Changing a nanobody one step at a time against a prodomain-like protein

The target is a Fervidolysin-like N-terminal prodomain domain-containing protein from the bacterium Falsiruegeria litorea, and the stretch used here may be only one domain of it. In subtilisin-like proteases, prodomains of this general kind often help the enzyme fold and keep it inactive until they are removed.

Target sequence: MVEQQEFVPGMVIVQFKDASRAQETIRILEQYEEITFDRMLFDDDALRIGLFTVPQGQEQAYVEKIGQMDNVDIAELNGIGSFN

The site is largely a greasy strand surface, built from target residues such as M11, I13, L41, F42, L47, I49 and L51. Charged residues are set among them: R39, D44, D73 and E76. Along one edge runs a loop, N78 to F83, that offers backbone and a further oily residue, I80.

The binder is a nanobody, a single antibody domain that makes most of its contacts through three loops, CDR1 to CDR3. Its residues are numbered straight along the chain, not by an antibody scheme.

Starting binder sequence: QVQLQESGGGLVQAGGSLRLSCAASGSTSGIKLMGWYRQAPGKEREFVAAISTGGRPTYADSVKGRFTISRDNAKNTVYLQMNSLKPEDTAVYYCAVLLSGYDPGVYWGQGTQVTVSS

The two are predicted to dock like this:
């Protein structure tokens, strides 16, 4: 039974600090970890946010690891919304 | 699904101010980002400002120092305070949210007209 804040397994959302360096950061992430870039969720010169796959069952550990990258502003689980 | 209700648009003289609001309802716990885009006639829709849950605001260069985005998390509402308005700011302003989940992506409101007369 999943707790209250459900999330999509194996998926992490990443907001970049410097949008112009997003592709560089994606390449770095894909080389050092079991991380695969899925797609850009928000794609503008001022702000880029990407969706990544990580090993299932290890999402929070990867959120922490990815969040420590130089060009990562926010890393978080791909949470499933609920009605208010 | 999320529903977005924009308000606060209107007609204002150059140099004036307006405050836009956008209230989100429905599946709001998945909102990762709230913000504003705008579209002038004959132009592509362009980014104005955004603010993440707990994150810092981000602004387009053309509005920095004049516009301020803020968020009331308890009300799931984002505000855009627009000061020192110019005729070039005339556009339909769209509320936008980034939703997480099974079909993550950006979802748009219906838009509110802002007209700045010289």
């Amino acid at each position: 039974m999943v707790e209250q804040q459900e999330f999509v397994p194996g998926m992490v959302i990443v907001q970049f600090k410097d949008a112009s360096r997003a592709q560089e950061t994606i390449r770095i992430l894909e080389q050092y970890e079991e991380i695969t870039f899925d797609r850009m969720l928000f794609d503008d010169d001022a702000l880029r946010i990407g969706l990544f796959t990580v090993p299932q069952g290890q999402e929070q550990a990867y959120v922490e690891k990815i969040g420590q990258m130089d060009n990562v502003d926010i890393a978080e689980l791909n949470g499933i919304g609920s009605f208010n | 699904q999320v529903q977005l209700q924009e308000s606060g648009g209107g007609l204002v003289q150059a140099g004036g101010s307006l405050r836009l609001s956008c209230a989100a309802s429905g599946s709001t716990s998945g909102i990762k980002l709230m913000g504003w885009y705008r579209q002038a006639p004959g132009k592509e829709r362009e980014f104005v400002a955004a603010i993440s849950t707990g994150g810092r605001p981000t602004y387009a260069d053309s509005v920095k120092g004049r516009f301020t985005i803020s968020r009331d998390n308890a009300k799931n509402t984002v505000y855009l305070q627009m000061n020192s308005l110019k005729p070039e700011d005339t556009a339909v302003y769209y509320c936008a949210v980034l939703l997480s989940g099974y079909d993550p992506g950006v979802y748009w409101g219906q838009g509110t007209q802002v007209t700045v007369s010289s």

In the starting model, CDR3 did much of the work. Binder L98 lay against target L41 and I49, G101 paired backbone to backbone with G79, and Y102 covered V8 and I80. In CDR1, K32 formed a salt bridge with target E76. The structures and the binding outcomes here are all computed, not measured, so experiments might disagree with them.

Each variant below was built on the current lead, which at first was the starting design.

The first variant was P104G, in CDR3. Once this change was made, the binder was predicted to grip the target far more loosely than the current lead did, so the lead stayed as it was. P104 had rested on target L41. Glycine has no side chain to offer that leucine, which may be part of the reason, but the model gave no reliable placement for G104, so the contacts cannot account for the size of the drop.

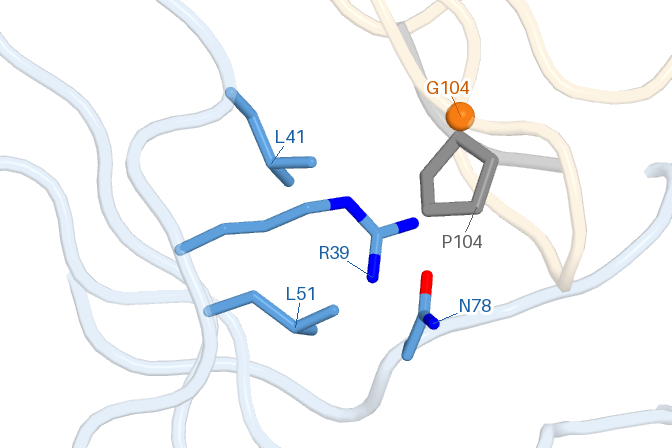
Close-up of P104G near target residues R39, L41, L51 and N78, with the old side chain in gray, the new one in orange and the target's residues in blue. Only one of the repeated predictions is pictured each time, with dashes for its possible hydrogen bonds; the description keeps to bonds found in a majority of the models.

Next came G30M+S52T, one change in CDR1 and one in CDR2. Basically, the pair was predicted to push binding upward, and it became the current lead. G30 had only brushed target G81, whereas M30 lay against I80. Position 52 kept the same faint touch on Q15 and I74, and L33 lost its contact with L47. An oily side chain meeting an oily isoleucine probably helped, though the two changes were never tested apart.

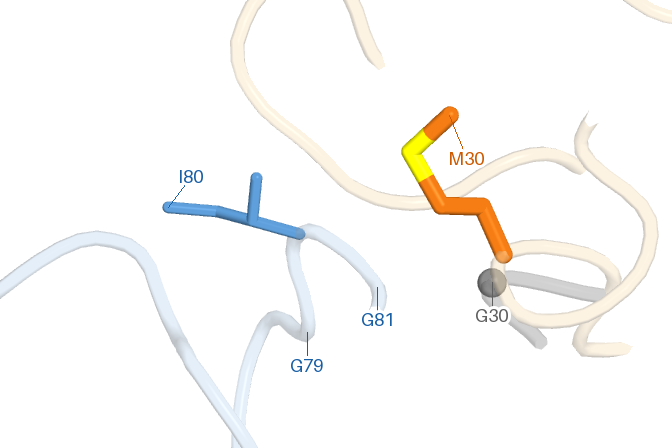
Close-up of G30M near target residues G79, I80 and G81.

Y59L+L98D changed CDR2 and CDR3 together. If I had to sum up the pair in a word, it would be worse, and by a wide margin in the prediction; the lead was kept. Y59 had made only slight contact with target A46, and L59 made none that held. L98 had covered L41 and I49. D98 instead formed a salt bridge with R39, bonded to the backbone of F42 and touched L41 and F42, but the whole binder sat differently. A charged side chain is probably a poor replacement for leucine on such a greasy surface, even with an arginine nearby.

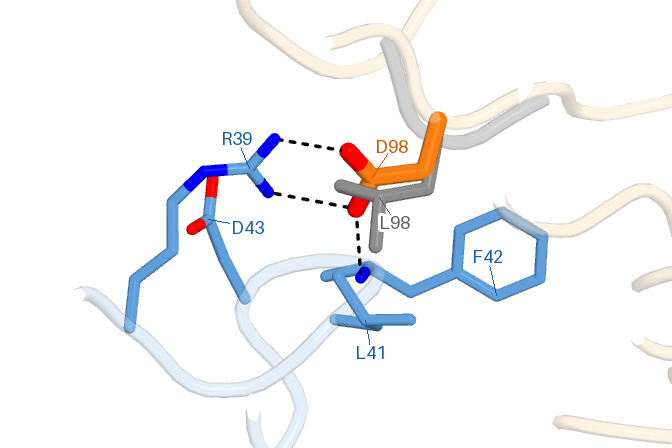
Close-up of L98D near target residues R39, L41, F42 and D43, with the old binder laid onto the new pose.

G101N was a single change in CDR3. Its predicted outcome was a less stable complex with the target, so the lead did not change. G101 had made two links through its backbone, a hydrogen bond to target N78 and a strand-like pairing with G79. N101 kept the first and lost the second. The lost pairing is the likeliest reason, since the new side chain brought no contact to replace it.

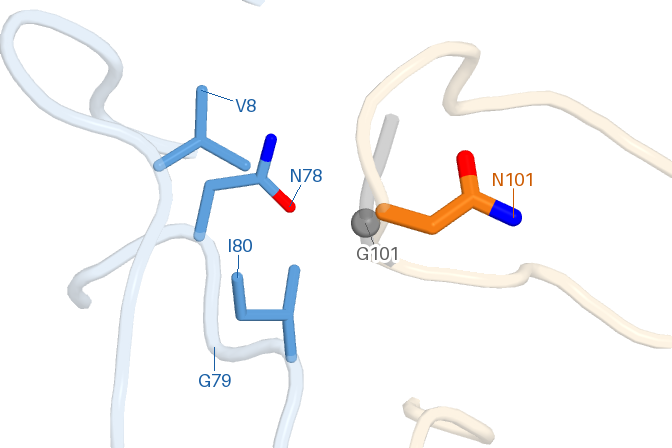
Close-up of G101N near target residues V8, N78, G79 and I80.

K32W+G101W put a tryptophan in CDR1 and another in CDR3. This variant was predicted to bind the target far less tightly than the current lead, which was retained. W32 gave up the salt bridge with target E76, yet it bonded to E76 and spread over I13, Q15, I49 and I74. W101 reached I80 but lost both backbone links, to N78 and G79, while M30 and Y102 came away from I80. More contact at position 32 did not rescue the variant, and the lost backbone links at 101 may be why.

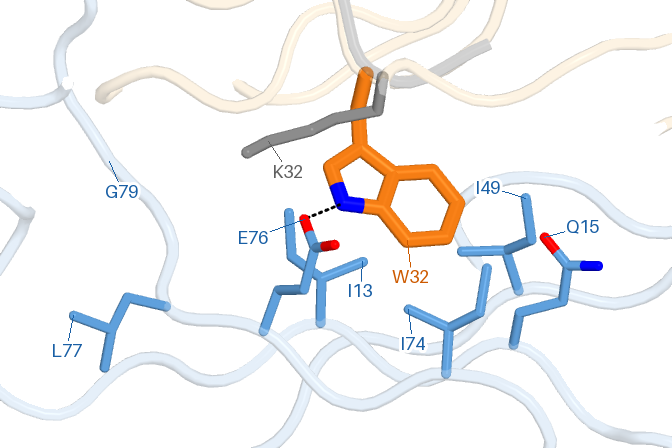
Close-up of K32W near target residues I13, Q15, I49, I74, E76, L77 and G79.

S100N+Y102I altered two CDR3 positions on either side of G101. Once these changes were made, the binder was predicted to hold the target much more loosely than the current lead, and they were not carried forward. S100 had touched target N78 and G79 and bonded to the backbone of G79; N100 kept only the bond. Y102 had covered V8 and I80, while I102 just grazed V8. G101 also lost its pairing with G79, although D103 gained a salt bridge with R39. Isoleucine's smaller surface may have left the loop poorly covered, but the two changes cannot be separated.

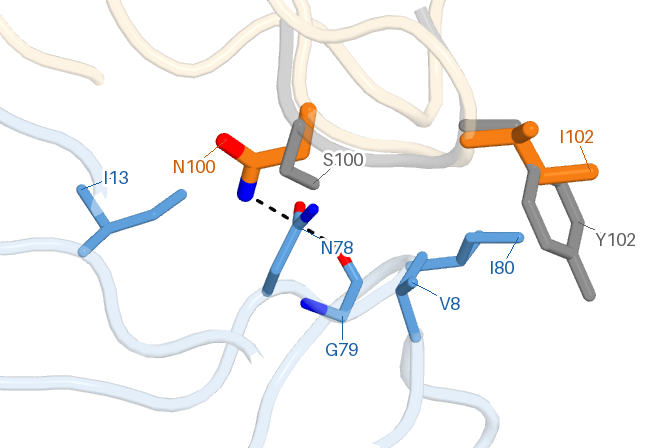
Close-up of S100N+Y102I near target residues V8, I13, N78, G79 and I80.

P104F returned to the CDR3 position of the first variant. Basically, this change was predicted to push binding upward, and it was added to the current lead. P104 had met only target L41. F104 reached M11, I13, L41, L51 and N78, and nearby Y37 gained a hydrogen bond to D44. There were losses too, as M30 left I80 and L98 left I49. The large, oily ring probably suits this cluster of oily target residues.

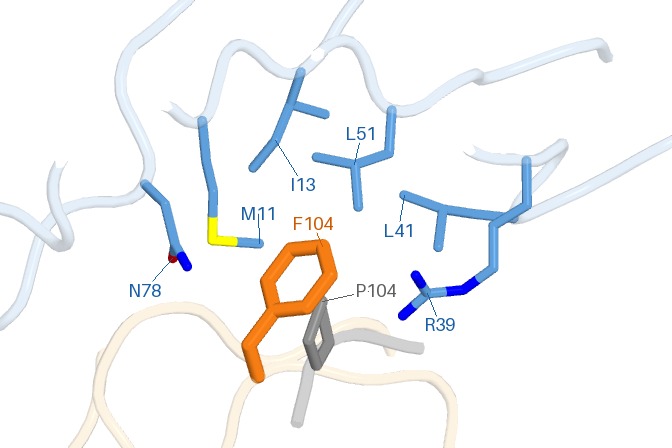
Close-up of P104F near target residues M11, I13, R39, L41, L51 and N78.

L98F+F104Y changed two of the greasy CDR3 positions at once. If I had to sum it up in a word, it would be worse, again by a large predicted margin, and the lead stood. L98 had been lying against target L41 and F42, and F104 against its five-residue cluster. Neither new side chain could be placed with confidence, so there are no contacts to compare. One possibility is that tyrosine's added hydroxyl is unwelcome among oily residues, but the fault could equally lie at position 98.

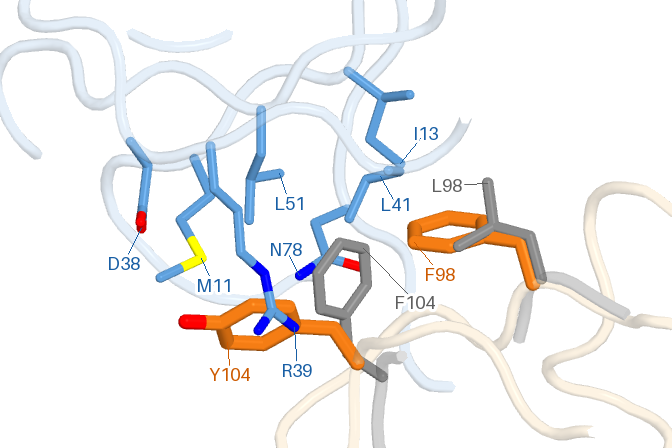
Close-up of L98F+F104Y near target residues M11, I13, D38, R39, L41, L51 and N78.

K32L+F104P combined a CDR1 change with a return to the original proline in CDR3. The predicted outcome was a complex about as stable as before, so the lead was left alone. L32 lost the salt bridge with target E76 but lay on I13. P104 kept L41, gave up the rest of the cluster and bonded through its backbone to R39. Y37 also let go of D44. Perhaps the oily L32 made up for what was lost at 104; otherwise, neither the salt bridge nor the phenylalanine matters as much as its contacts suggest.

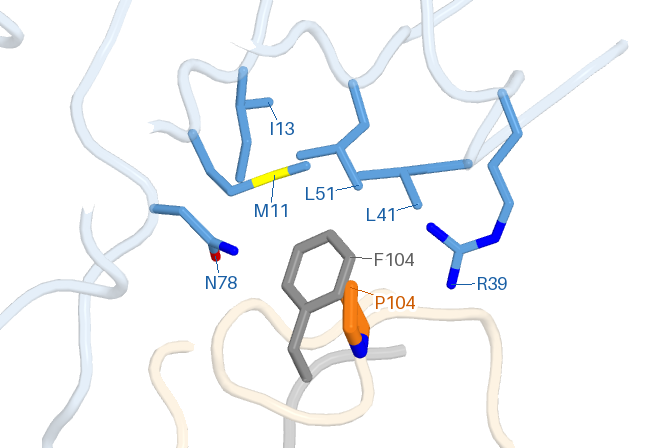
Close-up of F104P near target residues M11, I13, R39, L41, L51 and N78.

L98I+F104L swapped one oily side chain for another at both CDR3 positions. The variant was predicted to bind the target far less tightly than the current lead, which remained in place. I98 touched the same target residues as L98 had, L41 and F42. L104 kept L41 and L51 but lost M11, I13 and N78, and Y37 again lost D44. Leucine's smaller surface at 104 may have contributed, but a similar loss of contacts went with an even result in the previous variant, so the contacts do not fully explain this one.

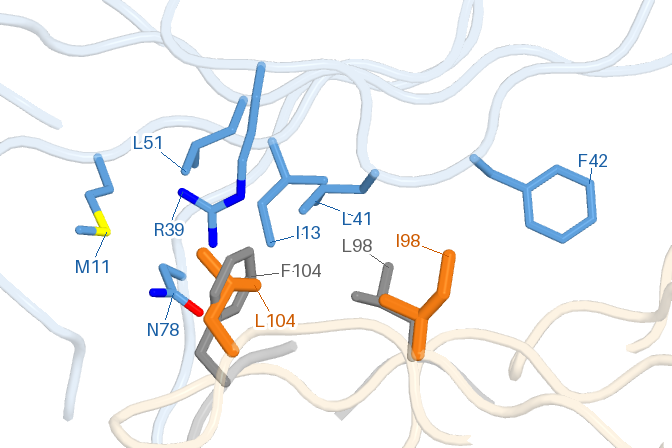
Close-up of L98I+F104L near target residues M11, I13, R39, L41, F42, L51 and N78.

G101R tested the CDR3 glycine by itself. Once this change was made, the binder was predicted to grip the target far more loosely than the current lead did, so it was set aside. R101 lay over target V8, G79 and I80 and kept the backbone bond to N78, but the pairing with G79 was gone. Elsewhere T52 gained a bond to Q15 and N73 touched F83, while Y37, F47 and L98 each lost a contact. As with G101N, the missing pairing with G79 is the likeliest reason, and extra side-chain contact did not make up for it.

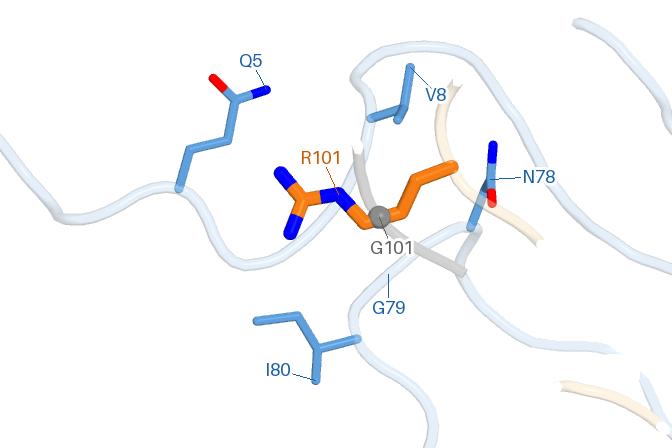
Close-up of G101R near target residues Q5, V8, N78, G79 and I80.

T53G+S100Y joined a CDR2 change to one in CDR3. Basically, the pair was predicted to push binding upward, and it became the current lead. Position 53 had no lasting contact with the target before or after. S100 had touched N78 and bonded to the backbone of G79. Y100 gave up that bond, but it lay against I13, E76 and N78 and bonded to E76. Tyrosine offers both a broad ring and a polar hydroxyl, which fits a spot where an oily residue sits beside an acidic one. The contacts point to position 100, though T53G was not tested alone.

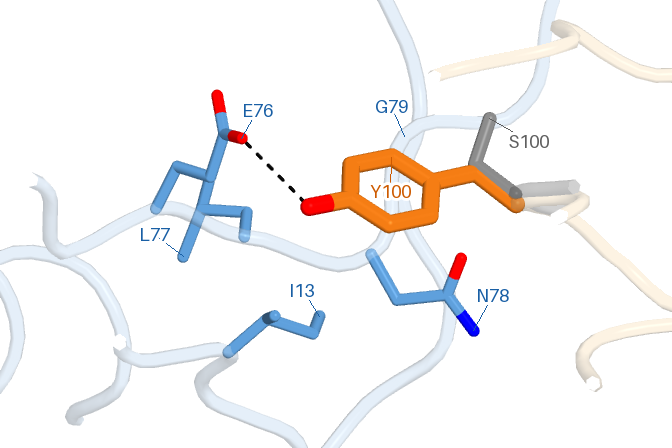
Close-up of S100Y near target residues I13, E76, L77, N78 and G79.

T58I+Y100F paired a CDR2 change with the removal of the new tyrosine's hydroxyl. If I had to sum it up in a word, it would be neutral, according to the prediction, and the lead was not replaced. I58 touched target A46 just as T58 had. F100 stayed against I13, E76 and N78 but lost the hydrogen bond to E76. This suggests that the ring matters more than the hydroxyl, unless T58I quietly made up the difference.

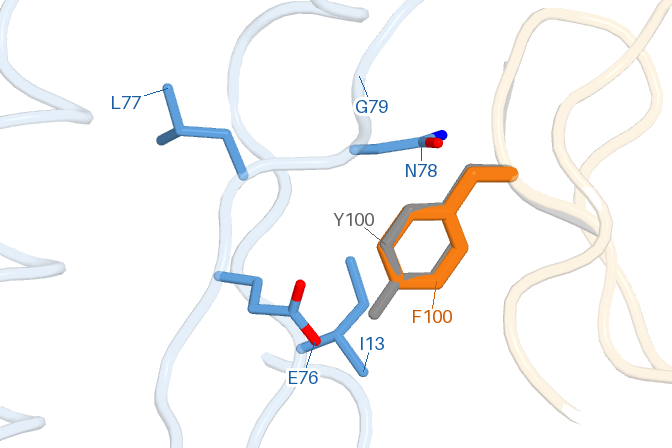
Close-up of Y100F near target residues I13, E76, L77, N78 and G79.

Y100K+G101T changed neighboring residues in CDR3. The predicted outcome was a heavily destabilized complex with the target, and the lead was kept. Y100 had covered I13 and N78 and bonded to E76, while G101 held the backbone links to N78 and G79. The model gave no dependable position for either new residue. Lysine's charge could in principle suit E76, but it lacks tyrosine's ring, which may have been costly. G101T may also be to blame.

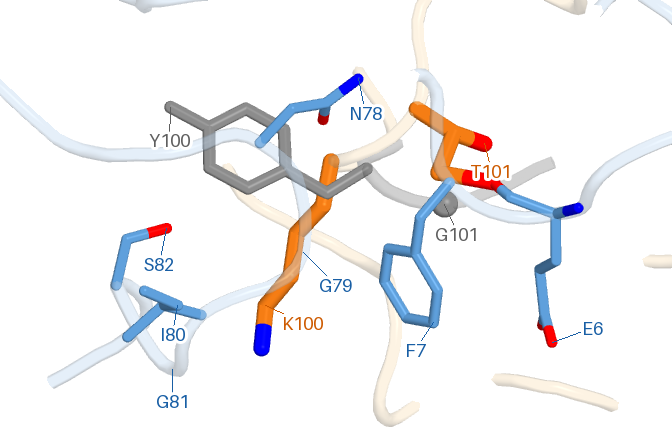
Close-up of Y100K+G101T near target residues E6, F7, N78, G79, I80, G81 and S82.

G101L+Y102F changed the same glycine along with the tyrosine after it. This variant was predicted to bind the target far less tightly than the current lead, so the lead carried on. G101 had its two backbone links, and Y102 lay against target I80. Neither replacement could be located reliably. Phenylalanine is close to tyrosine in size, so the leucine at 101 is the more likely cause, but nothing here isolates it.

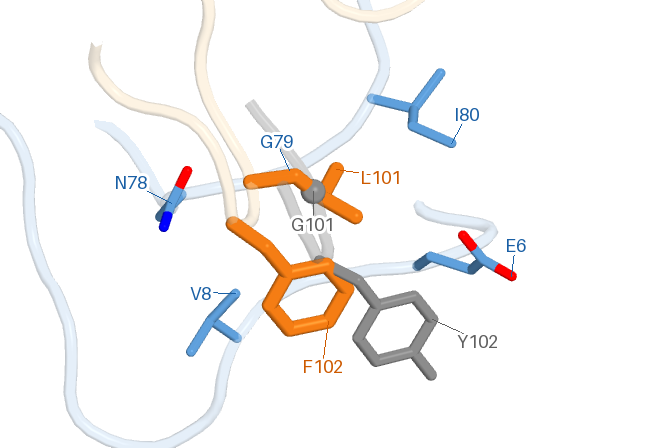
Close-up of G101L+Y102F near target residues E6, V8, N78, G79 and I80.

L98Y was a single change in the middle of the greasy patch. Once it was made, the binder was predicted to grip the target far more loosely than the current lead did, and it was dropped. L98 had rested on target L41 and F42. Y98 had no trustworthy placement, so the contacts are silent on the reason. Tyrosine is larger and more polar than leucine, and either property could be at fault.

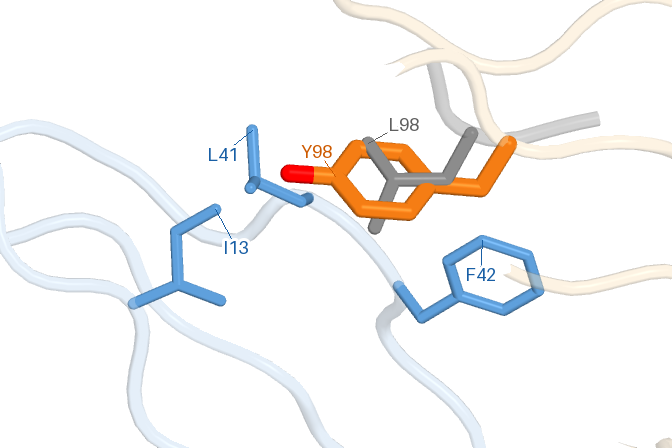
Close-up of L98Y near target residues I13, L41 and F42.

S29Y changed a CDR1 residue at the edge of the interface. Basically, it was predicted to push binding downward, and the lead was unchanged. S29 had no lasting contact in the lead, and Y29 managed only a faint touch on target G81. Meanwhile K32 lost its contact along E76. The large ring seems to have found little to cover, although these small shifts explain the result only in part.

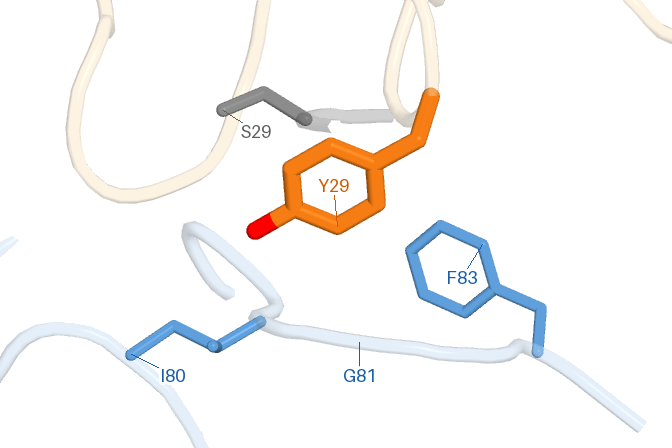
Close-up of S29Y near target residues I80, G81 and F83.

A50S+T58D made two changes around CDR2. If I had to sum up the pair in a word, it would be worse, and severely so in the prediction; the lead held. A50 had lightly touched target L47, and T58 had lain against A46. Neither new side chain was placed with confidence. A46 directly follows three aspartates, D43 to D45, so a negative charge at 58 may well be repelled, though the effect of A50S is unknown.

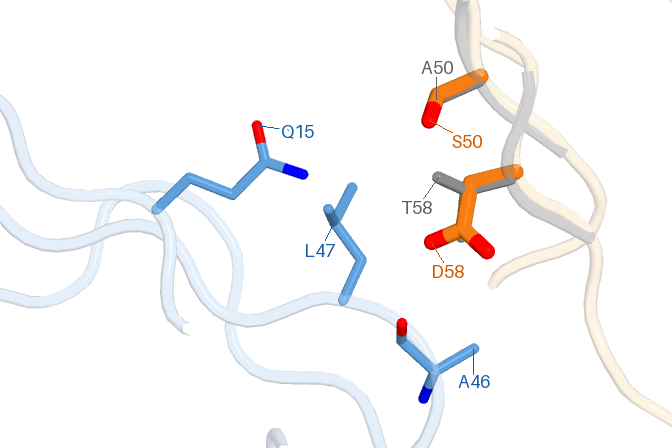
Close-up of A50S+T58D near target residues Q15, A46 and L47, with the variant laid onto the earlier design's pose.

F104M+V106Q changed two CDR3 positions that face the oily strands. The predicted outcome was a less stable complex with the target, so neither change was kept. M104 held on to I13, L41, L51 and N78 but lost M11. V106 had covered L41 and F42, while Q106 only skimmed them. Y37 lost D44, and K32 exchanged its contact along E76 for a bond to Q15. A polar glutamine facing leucine and phenylalanine is a plausible cause, but the methionine may share the blame.

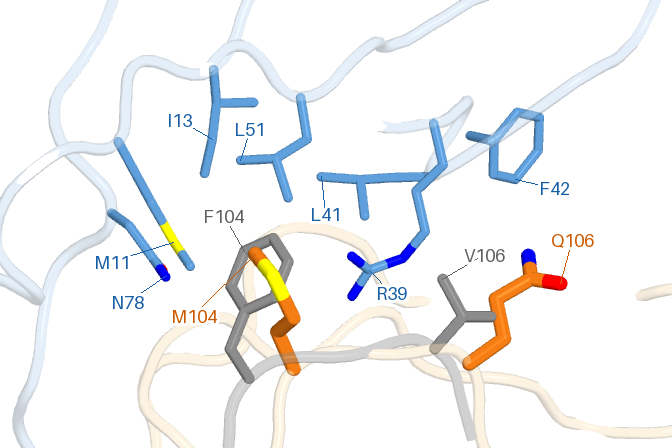
Close-up of F104M+V106Q near target residues M11, I13, R39, L41, F42, L51 and N78.

The best design overall was therefore the T53G+S100Y variant. It differs from the start by G30M, S52T, T53G, S100Y and P104F, and it was predicted to bind far better than the starting design.

Final binder sequence: QVQLQESGGGLVQAGGSLRLSCAASGSTSMIKLMGWYRQAPGKEREFVAAITGGGRPTYADSVKGRFTISRDNAKNTVYLQMNSLKPEDTAVYYCAVLLYGYDFGVYWGQGTQVTVSS

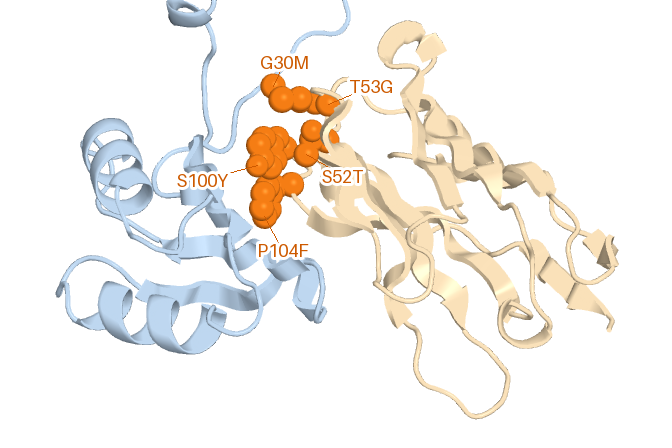
The whole final complex, with the target in pale blue, the binder in pale orange and the side chains that differ from the start shown as orange spheres.

What this target wants from a binder, as far as the predictions go, is a greasy CDR3 with a bare glycine in it. Position 98 favors leucine, facing target L41 and F42. Aspartate, phenylalanine, isoleucine and tyrosine all came with large losses, though only tyrosine was tried alone. Position 101 favors glycine, whose backbone pairs with G79 and N78. All five replacements fared worse, and asparagine and arginine did so by themselves.

Position 104 favors a large oily ring over M11, I13, L41 and L51. Phenylalanine beat proline directly, yet proline came out even when K32L was present, so the advantage may depend on its surroundings. Position 100 favors an aromatic residue beside I13, E76 and N78, and the hydroxyl looks optional. Tyrosine at 102, over I80, and valine at 106, over L41 and F42, are best left alone, though their replacements were only tested alongside other changes.

Around the edge, the final model has K32 paired with E76, R56 with D73, and Y37 bonded to D44. These contacts suit the target's acidic residues, but the even result with K32L warns against treating the lysine as essential. The predictions advise against placing a negative charge near A46, putting charged or polar groups against the oily strands, adding any side chain at 101, and counting on extra contacts to make up for a lost backbone pairing.